A helix studded with charged and polar side chains lies beside a strand with backbone groups available for pairing. This site, on the BON domain protein from Anatilimnocola aggregata, poses a chemical problem: a binder must replace the water it displaces from those groups while finding enough nonpolar surface to pack against.

The target sequence is: MKSSAPMRTMVNEADAELAHQVKRSLNTNRSGFQRIDVQVDAGAVRLTGLVRSYFLRQVAVSITKQVSGVRQVLDELAVDCNEGAHCTH

The starting nanobody is: QVKLQQSGGGLVQPGGSLRLSCAASESISGLNYMGWYRQAPGNQRELVATIGSGGGTDYADSVKGRFTISRDNAKNTVYLQMNNLEPGDTAVYYCNLLKITRSARVDDYWGQGTQVTVSS

Modelled complex:
Amino acid sequence: MKSSAPMRTMVNEADAELAHQVKRSLNTNRSGFQRIDVQVDAGAVRLTGLVRSYFLRQVAVSITKQVSGVRQVLDELAVDCNEGAHCTH
Amino acid sequence: QVKLQQSGGGLVQPGGSLRLSCAASESISGLNYMGWYRQAPGNQRELVATIGSGGGTDYADSVKGRFTISRDNAKNTVYLQMNNLEPGDTAVYYCNLLKITRSARVDDYWGQGTQVTVSS
């Protein structure tokens, strides 16, 4: 039995514009957010990738939540901090 | 992987003009946004202008009326025409490409940067 490929939801312009706005808001900050990947589905924004501290993770999520049209943020960021004292809340 | 090659920067007097170019190494299909950011030493990077694959443009308030973004799809190139330049426009300018995949993921690409210096 051959399964058919799943029907993909086409990217609508609203989700594309939201993805654009989120990514450009992150890009307007310091370069510490360049490794953040953004995916949008019906106003839900998934953040994956890497940040250098728990503080920067909180900042990235906060920036994302403030973008007009974001209904929720799915925070799946990984924190890659060195073992120094700066990997704190 | 898409590479972005920038050109067109330099030194210019206040009131002068420059045109920046950013050529993509391959044809850009699907939903995408090309644009320009700039960063002066000691400052955060700021958005300058964007243009979507549908032709829509957006500009930072500080450059409206002076800068014009355009694209030539046959050449896979985006341009920033910069008129009435001011010392405050001095910065490294970075070209950016955001591709939106069919799964609504953003693929993010950056040019190497080009210096613009506005001084007498």

Numbering runs sequentially along each chain, with no antibody scheme. All structures and outcomes here are model predictions, and none is a laboratory measurement. Each design is compared with the parent sequence, the best one so far.

What do the binder mutations Ile100Ser and Asp108Tyr do together? In CDR3, Ile100 packs against target Ala16, and Asp108 forms a salt bridge with target Lys23. The design underperforms badly in silico and has no reliable pose. Losing nonpolar packing, the charge pair or both could be responsible.

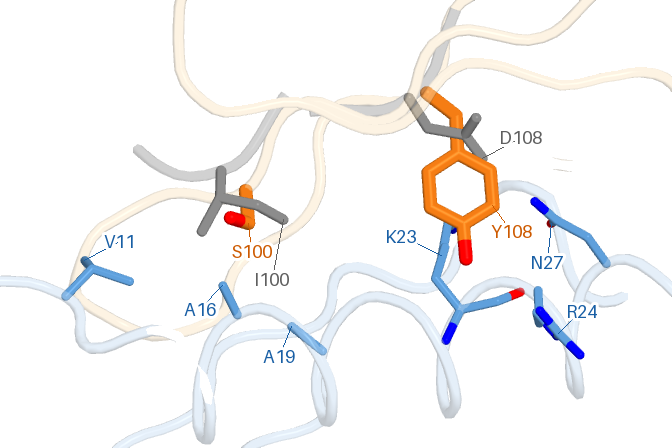
Ile100Ser and Asp108Tyr are overlaid on the parent pose near target Ala16 and Lys23, with old side chains gray, new ones orange and target residues blue. These views use one predicted model apiece and draw its polar contacts as dashes; the text goes by what most predictions agree on, which may be fewer bonds.

How does the nanobody respond to Asn96Asp, Ser103Lys and Val106Tyr in CDR3? Asn96 grazes target Asn27, and the Ser103 backbone hydrogen-bonds to target Gln39. Val106 rests on target Ala19, Lys23 and Val38, pairing its backbone with the last. This design falls far below the parent sequence and cannot be placed with confidence. Tyrosine may be too large to sit between helix and strand, though its effect is not isolated.

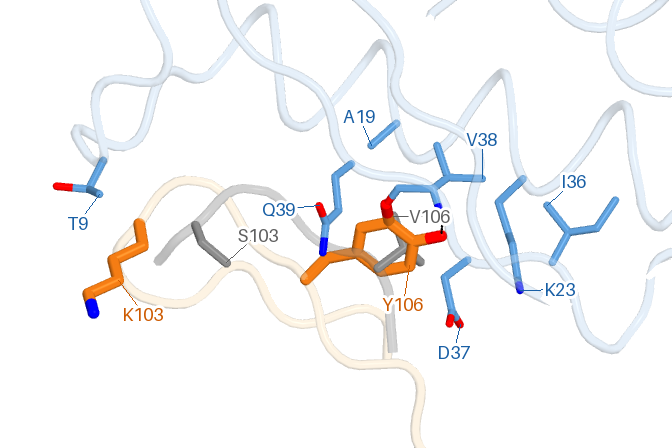
Val106Tyr and Ser103Lys are shown with target Ala19, Lys23, Val38 and Gln39.

What if Val106Tyr comes with Thr50Gln and Leu98Asp instead? Besides the Val106 contacts, this involves Thr50 in CDR2, which brushes target His20 and Arg24, and Leu98 in CDR3, which packs on target Lys23. Again the design underperforms by a wide margin, with its position unresolved. The recurring tyrosine is suspect, but so is a charge in place of leucine's hydrocarbon.

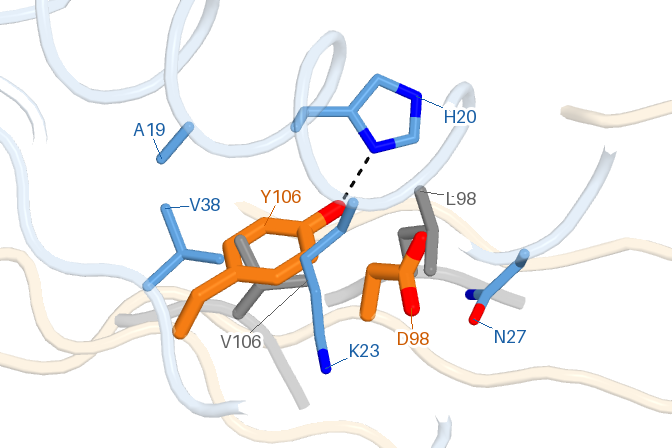
Val106Tyr and Leu98Asp appear beside target Ala19, His20, Lys23 and Val38.

How does CDR2 take Thr50Ile and Asp58Gly? Thr50 makes only slight contact, while Asp58 forms a salt bridge with target Arg24. The result is a steep computed decline, with no trustworthy complex. Plausibly the arginine misses its acidic partner, which neither new residue can replace.

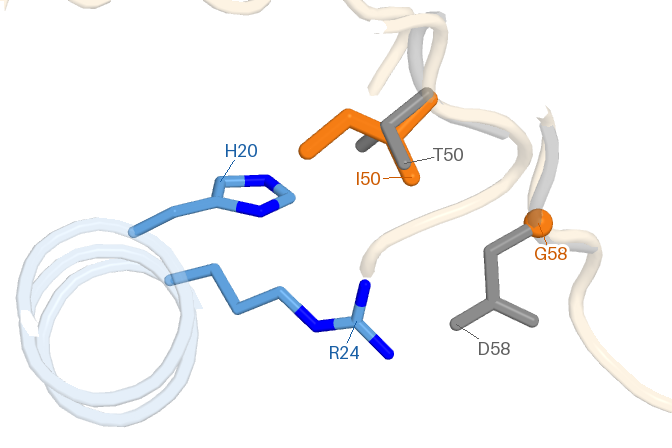
Thr50Ile and Asp58Gly are laid onto the parent pose by target His20 and Arg24.

What follows from Leu31Tyr, Ala104Trp and Asp108Gln? Leu31 in CDR1 skims target Val11 and Ala16. Ala104 in CDR3 packs on target Val40 and pairs with its backbone, and Asp108 holds target Lys23. The combination heavily underperforms in silico, and its docking is uncertain. Tryptophan might crowd the backbone pairing, although the three mutations cannot be separated.

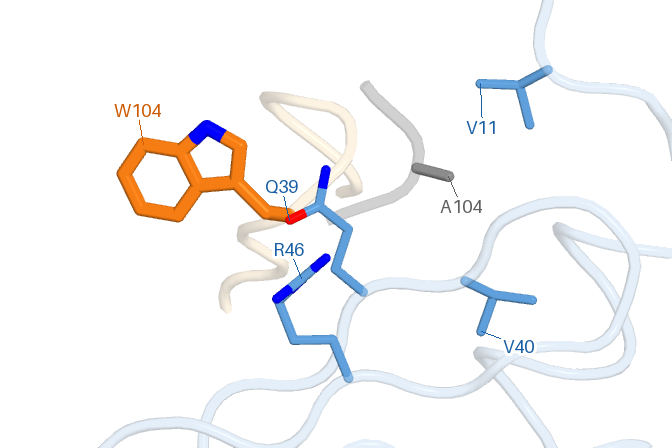
Ala104Trp is superimposed on the parent pose near target Val11, Gln39 and Val40.

Where do Ala104Tyr and Asp108Tyr lead? They replace the small side chain against target Val40 and the acid facing target Lys23. This design also lands far behind the parent sequence, without a dependable pose. Either ring may need more room than the interface offers.

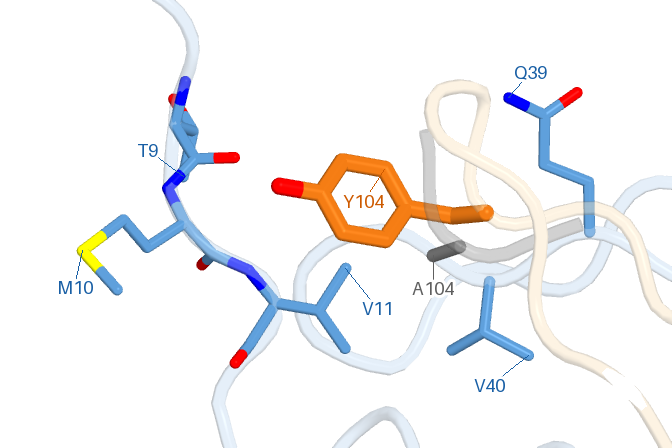
Ala104Tyr is set onto the parent pose beside target Val11, Gln39 and Val40.

What about Tyr33Thr with Thr101Ser? Tyr33 in CDR1 lies against target His20 and hydrogen-bonds to target Glu17, whereas Thr101 in CDR3 only grazes target Val11. A large drop follows in silico, and no clear arrangement emerges. The lost ring seems the likelier cause, since the other mutation removes just a peripheral methyl group.

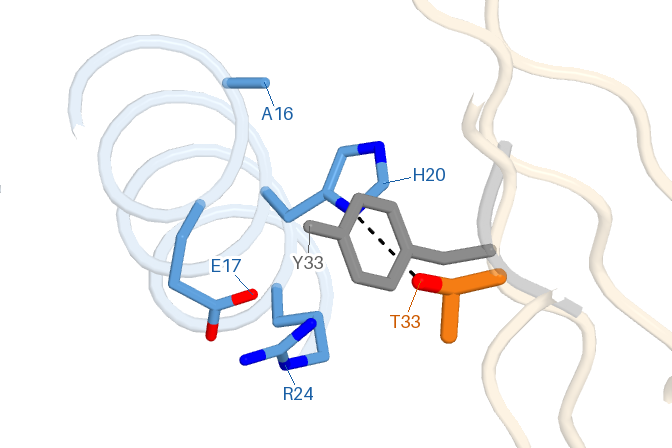
Tyr33Thr is shown with target Ala16, Glu17, His20 and Arg24.

How do Asp58Trp, Leu98Ala and Asp108Glu fare? Asp58 pairs with target Arg24, while Leu98 and Asp108 both meet target Lys23. The design severely underperforms the parent sequence and has no credible placement. Glutamate keeps the charge at 108, so the lost acid at 58 or the reduced packing at 98 may matter more.

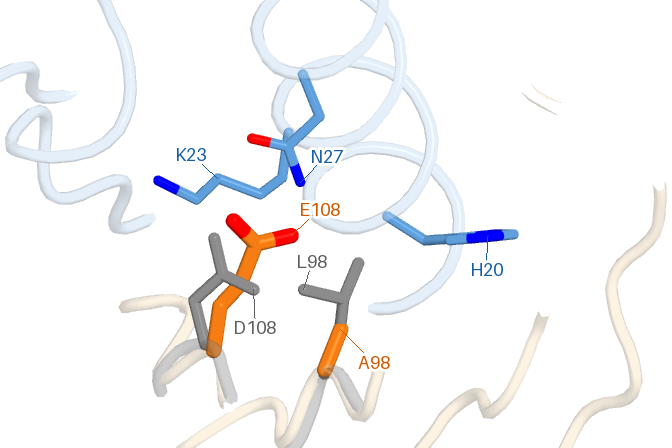
Leu98Ala and Asp108Glu are overlaid on the parent pose near target His20, Lys23 and Asn27.

What is the effect of Leu31Glu and Ala104Phe? Leu31 lightly touches target Val11 and Ala16, and Ala104 sits on target Val40. The computed outcome is much poorer, with the pose in doubt. Three aromatic residues at 104 have now accompanied large losses, which suggests limited room, though none comes alone.

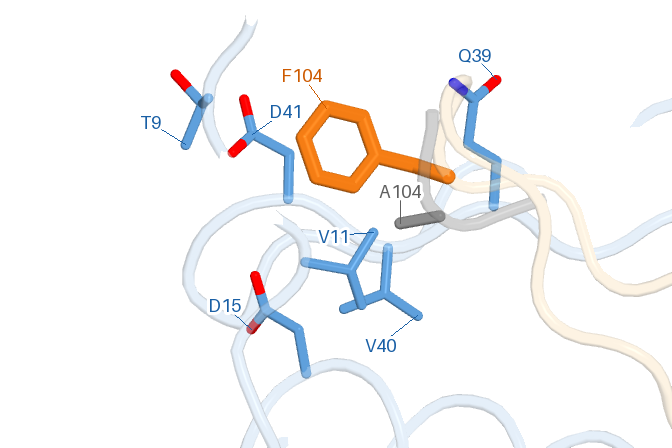
Ala104Phe is placed on the parent pose among target Val11, Asp15 and Val40.

What does Tyr33Leu do by itself? The tyrosine offers its ring to target His20 and its hydroxyl to target Glu17. The design plainly underperforms in silico and lacks a convincing pose. Hydrophobic bulk alone is apparently insufficient here, so the flat ring, the hydroxyl or both probably contribute.

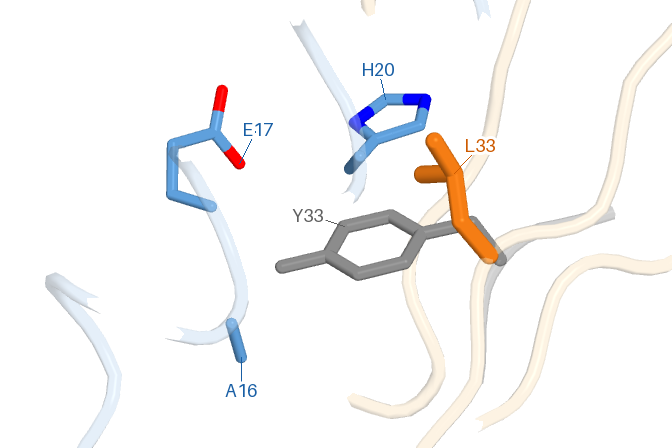
Tyr33Leu is laid onto the parent pose beside target Ala16, Glu17 and His20.

And Tyr33Phe together with Ala104Val? Tyr33 meets target Glu17 and His20, and Ala104 meets target Val40. This design runs about level with the parent sequence, which stays in place. Phe33 still packs on target His20 but loses the hydrogen bond. Val104 keeps its backbone pairing and packs on target Asp15 as well as Val40. The ring at 33 thus seems more important than the hydroxyl, although the two mutations could offset each other.

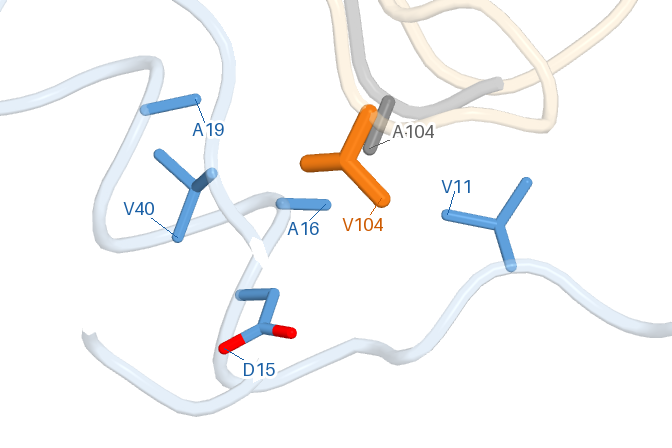
Ala104Val is shown with target Val11, Asp15 and Val40.

What comes of Thr50Asn and Arg102Thr? Thr50 scarcely reaches target His20 and Arg24, and Arg102 in CDR3 packs on target Arg8. The design outperforms in silico and becomes the parent sequence. Asn50 hydrogen-bonds to target His20, Thr102 packs on target Thr9, and the binder's framework Tyr37 gains contact with target Thr28. The new hydrogen bond may help, as may removing a positive charge from beside another.

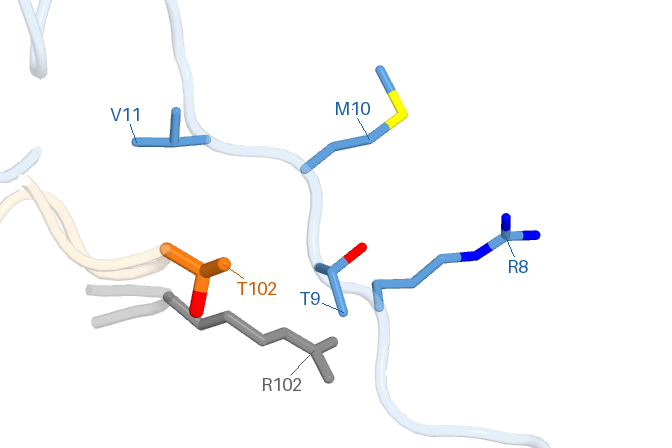
Arg102Thr appears alongside target Arg8, Thr9, Met10 and Val11.

What does Leu98Met change on this background? Leu98 packs on target Lys23. The single mutation outperforms the parent sequence and is carried forward. Met98 touches both Lys23 and Arg24 of the target. These basic residues have long hydrocarbon stems, and flexible, unbranched methionine probably fits along them better than leucine does.

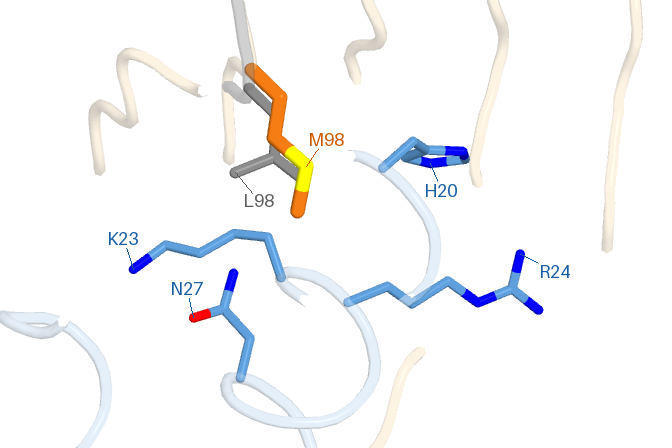
Leu98Met is shown with target His20, Lys23, Arg24 and Asn27.

How does Ala104Ile combine with Asp108Gln? In the current parent sequence, Ala104 touches target Asp15 and Val40, while Asp108 adds a hydrogen bond with target Asn27 to its Lys23 salt bridge. The pair underperforms sharply in silico, leaving the complex poorly defined. Isoleucine may exceed the space that accommodates valine, but the mutation at 108 could also contribute.

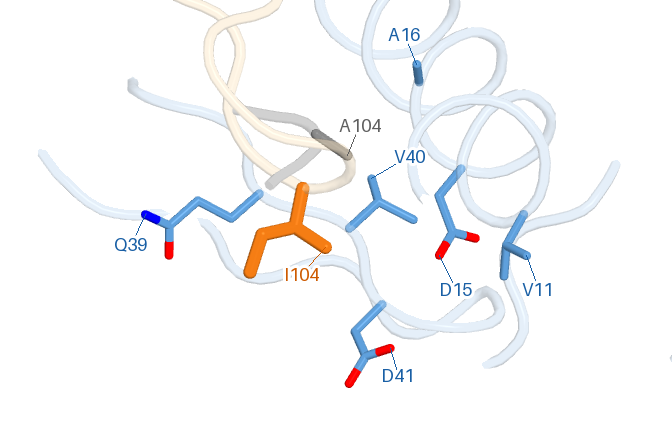
Ala104Ile is shown among target Val11, Asp15 and Val40.

What happens with Asn50Asp, Thr102Arg and Asp108Gln? Asn50 hydrogen-bonds to target His20, Thr102 now only skims target Thr9 and Val11, and Asp108 engages target Lys23 and Asn27. This design outperforms the parent sequence and replaces it. Asp50 keeps the His20 bond and adds a salt bridge to target Arg24. Gln108 gives up its salt bridge but retains the Lys23 packing and Asn27 bond, and hydrogen-bonds to the backbone of target Gln34. The restored Arg102 makes little contact. Elsewhere, binder Leu31 packs on target Val11, and binder Tyr37 hydrogen-bonds to target Asn27.

The new polar contacts may together explain the gain. Glutamine is evidently acceptable at 108 in this setting, which shifts suspicion for the earlier Asp108Gln losses toward the larger residues at 104.

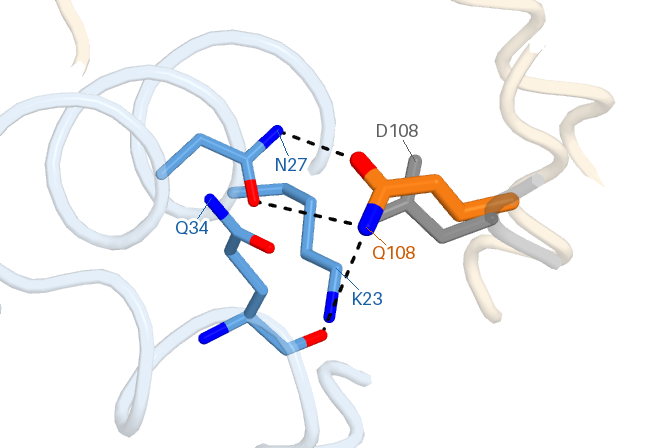
Asp108Gln is shown with target Lys23, Asn27 and Gln34.

What does Arg105Lys do? Arg105 in CDR3 packs against target Gln39. The design essentially ties in silico, so the parent sequence is kept. Lys105 makes the same contact, suggesting that either long basic side chain serves.

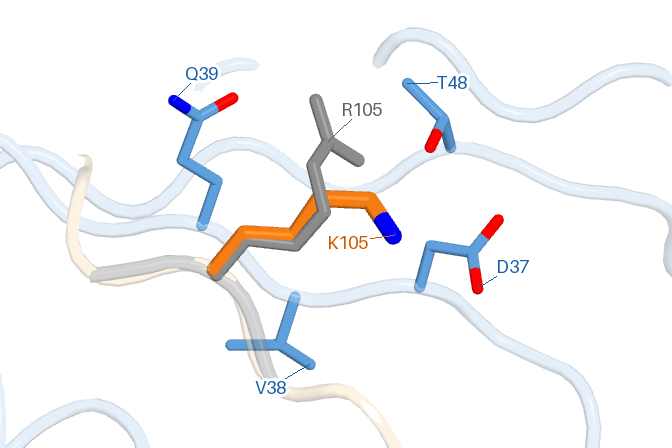
Arg105Lys appears beside target Asp37, Val38 and Gln39.

Which design is best overall? It carries Thr50Asp, Leu98Met and Asp108Gln relative to the start, which it far outperforms in silico, and its predicted interface is confident.

Its sequence is: QVKLQQSGGGLVQPGGSLRLSCAASESISGLNYMGWYRQAPGNQRELVADIGSGGGTDYADSVKGRFTISRDNAKNTVYLQMNNLEPGDTAVYYCNLMKITRSARVDQYWGQGTQVTVSS

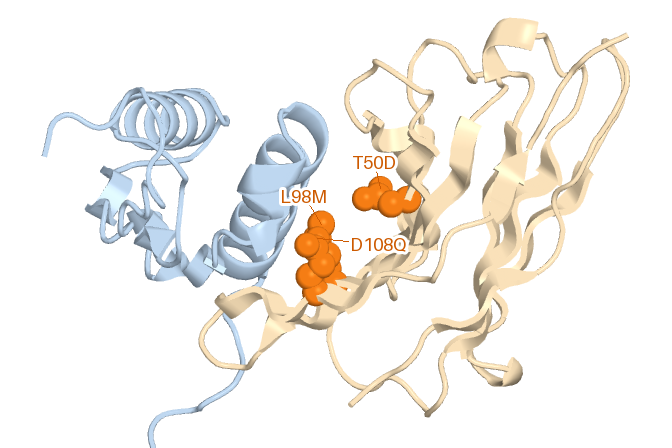
The final complex has the target in pale blue, the binder in pale orange and the side chains that differ from the start as orange spheres.

What does this target want from a binder? Along the helix, the predictions favor an aromatic ring at binder position 33 against target His20, acids at 50 and 58 around target Arg24, and methionine at 98 across target His20, Lys23 and Arg24. Glutamine at 108 suits target Asn27 and the Gln34 backbone, at least alongside Asp50. Binder Ile100 covers target Ala16, and framework Tyr37, Leu47 and Trp110 add packing around target Arg24 and Asn27.

Along the strand, the predictions favor compact side chains, alanine or valine at 104 and valine at 106, whose backbones pair with target Val40 and Val38. Position 105 accepts arginine or lysine. The clearest thing to avoid is losing the ring at 33. Large residues at 104 or 106, removal of the acid at 58, and short or charged replacements at 98 also look unfavorable, though that evidence comes only from combined mutations.